User: The target is phospholipase A2 from the frog Engystomops pustulosus, possibly a single domain of it: MVLEVLNRRVSDFNFYGCQCGFGFGRQIVDGIDRCCYELRCCMTPFRTDKCRPQEVSFYYTYRNGTITCDDEDKSGCARKSCECAREAVLCFMGQNFSNLNAKYFFLALCDRGRLPC

The starting design is a 94-residue minibinder: QKKEFKNDEEEYKFLKEFFNFLIDKALELAYHGDDDFEKNQEEFLKLIREFYEKYDVNDPKVKDLFEFIHEEFKDPEYFYDFITLLKFMYKILQ

Where does it sit?

Expert: The binder's fourth helix lies along a largely hydrophobic stretch of the target that includes Phe13, Leu39, Met43, Ala85 and Phe92. Its first and third helices meet the target's aromatic residues Phe15, Phe22, Phe24, Phe105 and Phe106. Target arginines border the site. All structures and changes in binding here come from computation, not measurement.

User: The first step makes L22M and I92T in the binder. What happens?

Expert: Predicted binding stays about the same. Binder Met22 touches target Phe22 as the leucine does, and Thr92 keeps the isoleucine's contact with target Ala85 while also reaching Phe58. Threonine is branched like isoleucine, which may help it stand in. The starting design remains the running best.

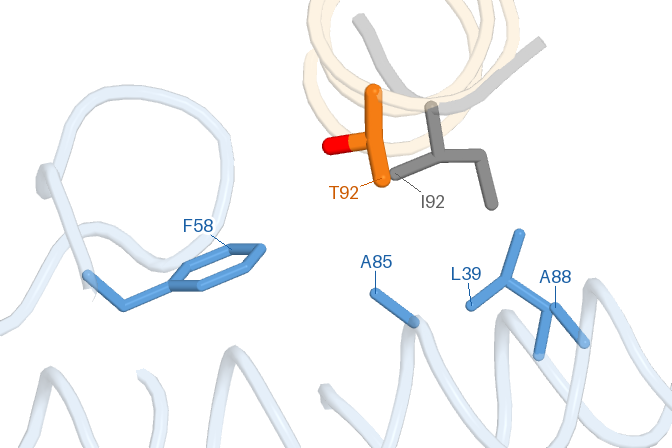
Binder substitution I92T near target Leu39, Phe58, Ala85 and Ala88, with the old side chain gray, the new one orange and target residues blue. The close-ups each come from a single predicted structure, whose polar contacts are dashed; only those that persist from model to model count as bonds in the text.

User: What about F82Q, in the fourth helix?

Expert: It is predicted to impair binding. Binder Phe82 rests against target Gly21 and Phe22, whereas glutamine keeps only Phe22, and binder Phe19 loses touch with that ring too. A flat, nonpolar side chain probably covers this loop better than an amide. Phe82 stays.

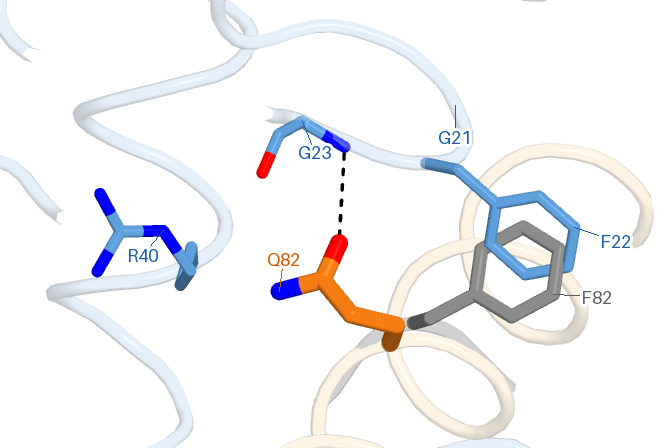
F82Q beside target Gly21, Phe22, Gly23 and Arg40.

User: And F19I, in the first helix?

Expert: The prediction is that this impairs binding. Binder Phe19 sits among target Phe15, Phe22, Phe105 and Phe106, and isoleucine no longer reaches Phe105. Both side chains are hydrophobic, so the ring's size and shape seem to matter. The substitution is dropped.

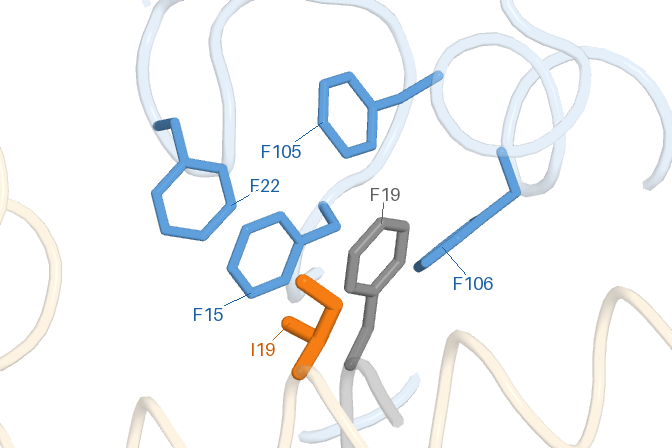
F19I among target Phe15, Phe22, Phe105 and Phe106.

User: How do L85Q and F88Q fare together?

Expert: They are predicted to impair binding severely. Binder Phe88 fills a pocket lined by target Leu39, Met43, Pro53, Gln54, Cys84 and Ala85, while Gln88 retains only Leu39 and Met43. Binder position 85 trades its contact with target Leu39 for a hydrogen bond to the backbone of Gln19. Burying amides in a nonpolar site is probably costly, though the shares of the two cannot be separated. Neither is kept.

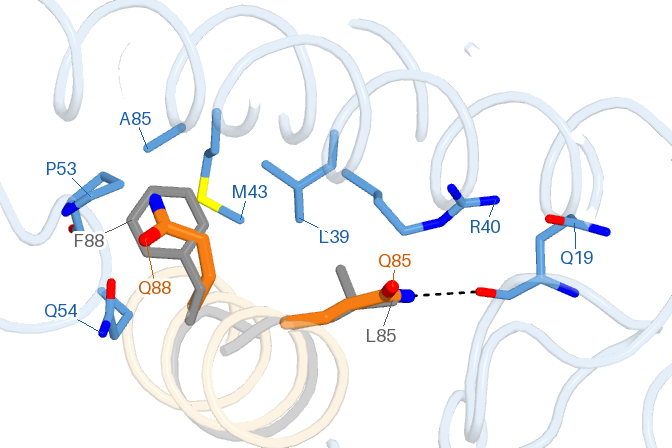
L85Q and F88Q with target Gln19, Leu39, Arg40, Met43, Pro53, Gln54 and Ala85.

User: What comes of F68Q, F82D and M89F?

Expert: This combination is expected to impair binding. In the binder's third helix, Phe68 lies against target Phe24 and Arg112, but glutamine only grazes its surroundings. Binder Asp82 loses target Gly21, as glutamine does there. Binder Phe89 keeps target Phe92 but exchanges Phe13 and Leu39 for Val10. The earlier result makes position 82 a suspect, but any of them could contribute, and all are discarded.

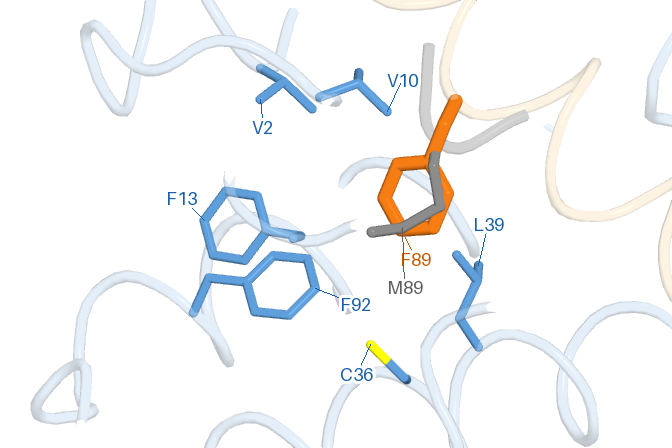
M89F near target Val2, Val10, Phe13, Cys36, Leu39 and Phe92.

User: What about I69R, I92V and Q94A?

Expert: They are predicted to impair binding greatly, and the binder cannot be placed reliably, so there are no new contacts to interpret. Beforehand, binder Ile69 has no consistent target partner, Ile92 touches target Ala85, and Gln94 brushes target Met1 and Leu3. Arginine might disturb the packing around the third helix, but that is conjecture. The starting design is still the running best.

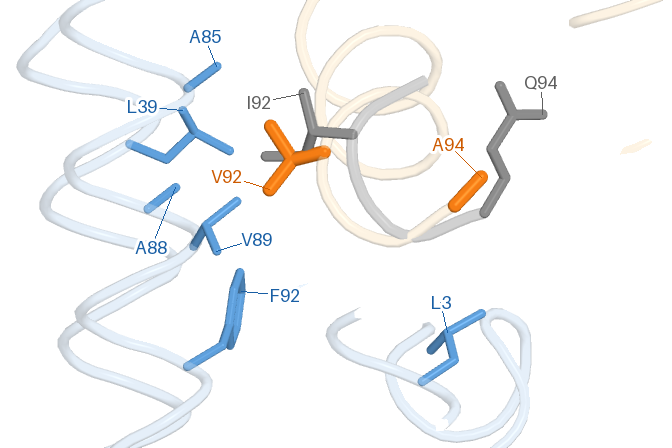
I92V and Q94A with target Leu3, Leu39, Ala85, Ala88, Val89 and Phe92.

User: The next step pairs N20Q with F68Y. What is the result?

Expert: The pair is predicted to improve binding. Binder Tyr68 keeps the contact with target Arg112, lets go of Phe24 and forms a hydrogen bond to the backbone of Gly113. Binder Gln20 touches target Phe15 more lightly than asparagine does. A ring bearing a hydroxyl plausibly suits a loop with exposed backbone, although neither substitution is tested alone. Both enter the running best.

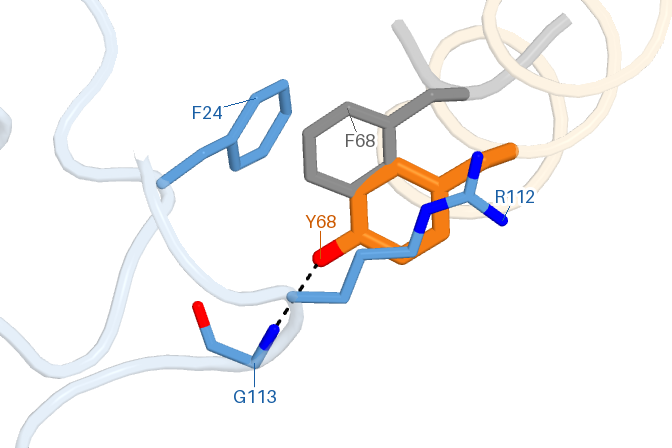
F68Y beside target Phe24, Arg112 and Gly113.

User: What does I69V do?

Expert: It too is predicted to improve binding. In the running best, binder Ile69 touches target Phe24, and valine touches both Phe24 and Phe105. Binder Tyr12 and Leu15 also pick up target Lys103 and Phe106, respectively. Removing a methyl group may let the helices settle closer to the aromatic cluster. Val69 is carried forward.

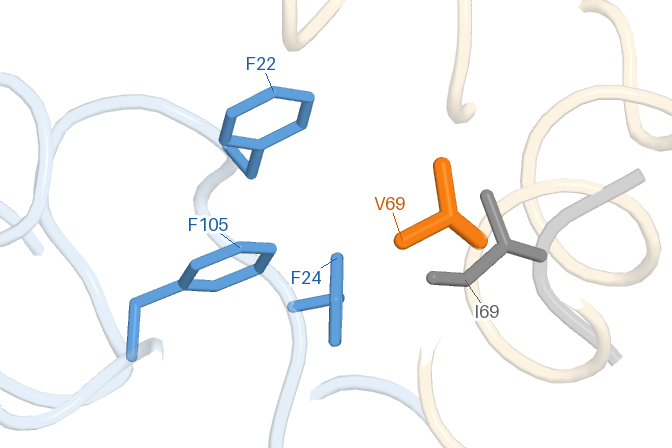
I69V with target Phe22, Phe24 and Phe105.

User: And V69I with F88M and Y90H?

Expert: Together they impair predicted binding. Binder Ile69 adds a contact with target Phe22, but the contacts just gained by binder Tyr12 and Leu15 disappear. Binder Met88 loses target Pro53 and Cys84. Binder His90 keeps the tyrosine's hydrogen bond to target Asn14 and its contact with Val10, but lies less closely against Asn14. Undoing the previous step probably accounts for some of the loss. The running best is unchanged.

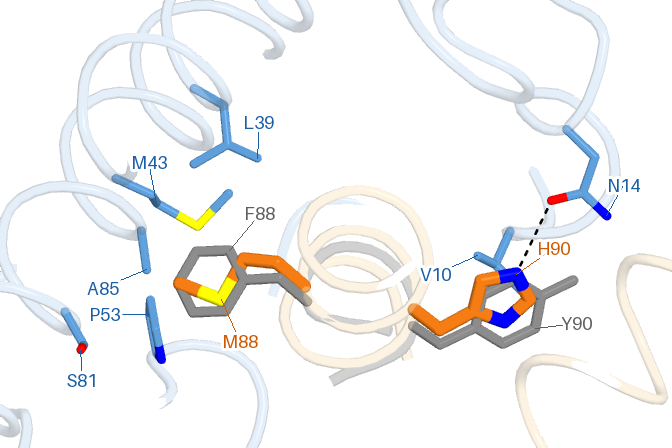
F88M and Y90H with target Val10, Asn14, Leu39, Met43, Pro53, Ser81 and Ala85.

User: What if F88M comes with Y78N instead?

Expert: Little change in binding is predicted. Binder Met88 reaches target Leu39, Met43 and Pro53, only part of the pocket. Binder Asn78 stays against target Phe24 and replaces the tyrosine's hydrogen bond to the Phe22 backbone with one to Arg114. A large, flexible hydrophobic residue thus seems tolerable at 88, unless Asn78 is offsetting a loss. Neither is adopted.

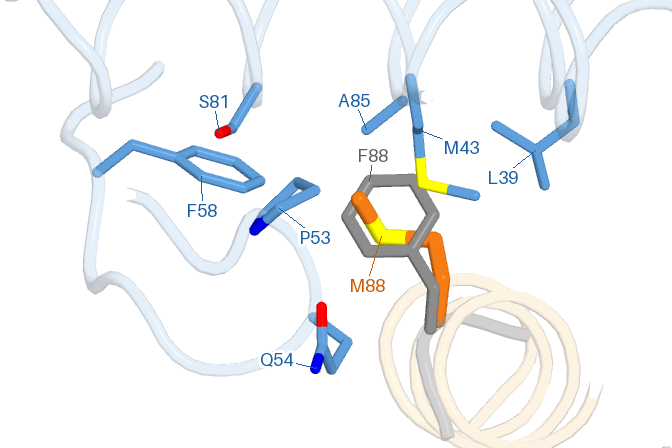
F88M with target Leu39, Met43, Pro53, Gln54, Phe58, Ser81 and Ala85.

User: How about D34G, F51K and F73L?

Expert: These are predicted to improve binding. Binder Asp34 lies near target Asp49, so glycine removes a likely repulsion, and the neighboring binder Asp35 gains a salt bridge to target Arg52. In the third helix, binder Leu73 touches target Phe24 where the phenylalanine touches Phe22. Binder position 51, in the second helix, has no regular target contact before or after. Charge relief is a reasonable explanation, but no substitution is isolated. All three join the running best.

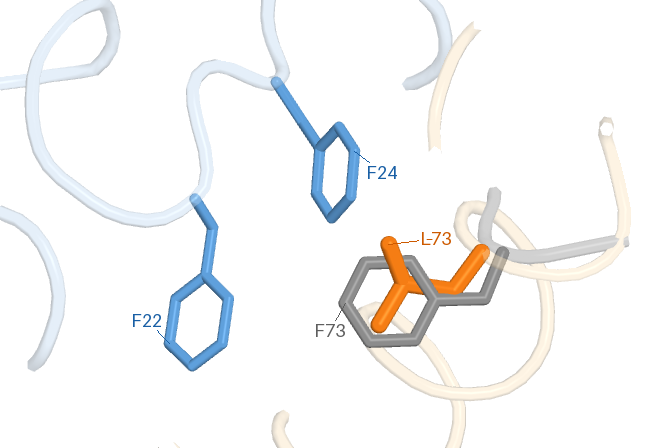
F73L beside target Phe22 and Phe24.

User: What happens with L65Q, in the third helix?

Expert: It is predicted to impair binding sharply. Binder Leu65 nestles against target Phe105, Phe106 and Ala108. Glutamine gains a hydrogen bond to the Phe105 backbone but loses Phe106, and binder Lys61 and Tyr68 lose their hydrogen bonds to the backbone of target Phe106 and Phe24, respectively. The new bond apparently cannot pay for putting a polar group among these rings. Leu65 stays.

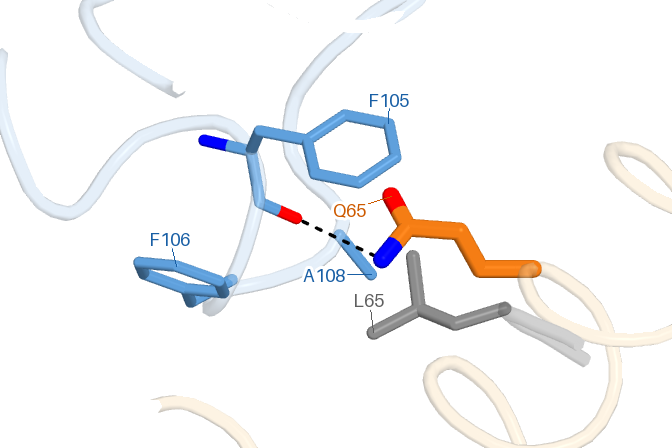
L65Q with target Phe105, Phe106 and Ala108.

User: And F88A with Q94I?

Expert: Here the substitutions are expected to impair binding. Binder Ala88 touches only target Leu39 and Met43, leaving much of the pocket empty. Binder position 94, at the end of the chain, merely skims the target with either residue. The lost bulk at 88 is the likelier cause, and both are set aside.

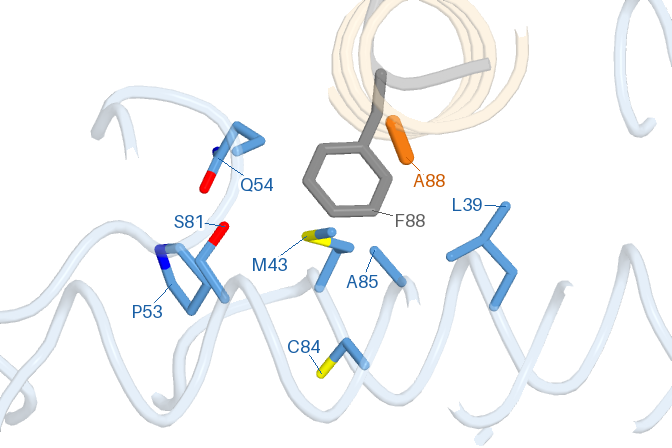
F88A with target Leu39, Met43, Pro53, Gln54, Ser81, Cys84 and Ala85.

User: What about E53K and L93F?

Expert: Predicted binding is essentially level. Binder position 53, in the second helix, has no lasting target contact with either charge. Binder Phe93 keeps the leucine's contacts with target Val2, Val10 and Phe13, and swaps Leu3 and Phe92 for Arg8 and Arg9. The helix end seems to have room for either hydrophobic residue. The running best stands.

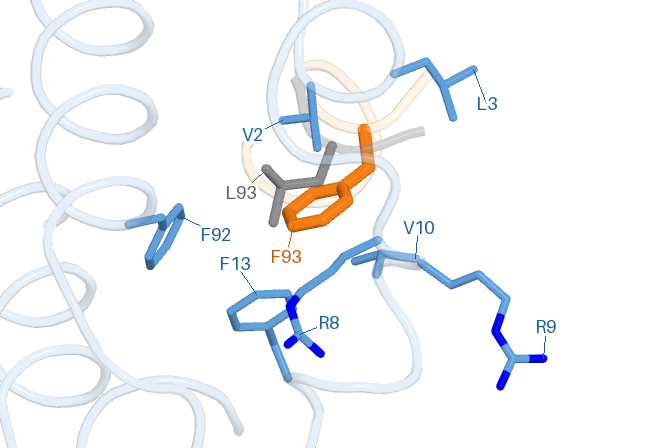
L93F near target Val2, Leu3, Arg8, Arg9, Val10, Phe13 and Phe92.

User: What does D35S do?

Expert: This loop substitution is predicted to impair binding. Binder Asp35 forms a salt bridge with target Arg52, which the short, neutral serine hardly reaches. The bridge from binder Glu77 to target Arg114 also disappears. Charge pairing at the rim appears to matter, so Asp35 is retained.

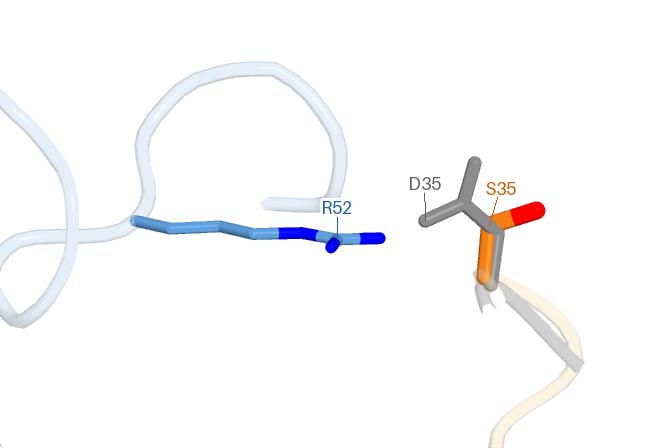
D35S beside target Arg52.

User: And K91M, in the fourth helix?

Expert: Methionine there is predicted to impair binding. Binder Lys91 lies against target Phe58 and donates hydrogen bonds to the backbone of Pro53 and Val56. Methionine preserves the Phe58 contact but has no amino group for those bonds, which probably explains the loss. Lys91 stays.

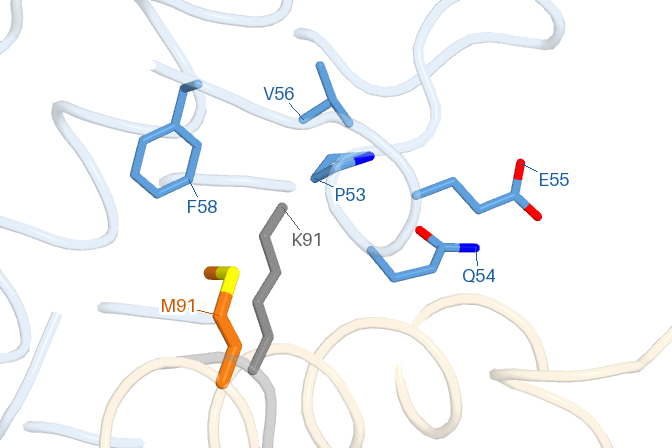
K91M with target Pro53, Gln54, Glu55, Val56 and Phe58.

User: Which design is best overall?

Expert: It is the one carrying N20Q, D34G, F51K, F68Y, I69V and F73L. It is predicted to bind far better than the start, and its modelled interface is confident.

Its sequence is: QKKEFKNDEEEYKFLKEFFQFLIDKALELAYHGGDDFEKNQEEFLKLIREKYEKYDVNDPKVKDLFEYVHEELKDPEYFYDFITLLKFMYKILQ

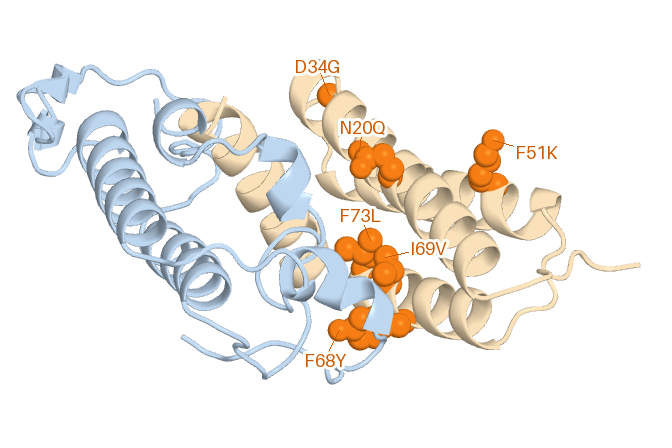
The whole final complex, with the target pale blue, the binder pale orange and side chains that differ from the start as orange spheres.

User: So what does this target want from a binder?

Expert: The predictions favor nonpolar side chains on two patches. Against the target's phenylalanine cluster, they favor binder Phe19, Phe82 and Leu65, with valine over isoleucine at 69. Tyr68, which arrives with another substitution, ends up hydrogen-bonded to the backbone of target Phe24 and Asp111. Along the other patch, binder position 88 seems to need hydrophobic bulk for the pocket by target Leu39 and Met43, supported by binder Leu85 and Met89. Binder positions 22, 78, 92 and 93 appear more forgiving.

Around these patches, the predictions favor binder Lys91 reaching the target backbone and Asp35 pairing with target Arg52. Binder Glu72, Glu77 and Asp81 also meet target arginines, though they are never varied. The changes to avoid are polar residues at binder 65, 82 or the 85 and 88 pair, a smaller side chain such as isoleucine at 19 or alanine at 88, removal of the charge at 35 or 91, and possibly an acid at 34, close to target Asp49.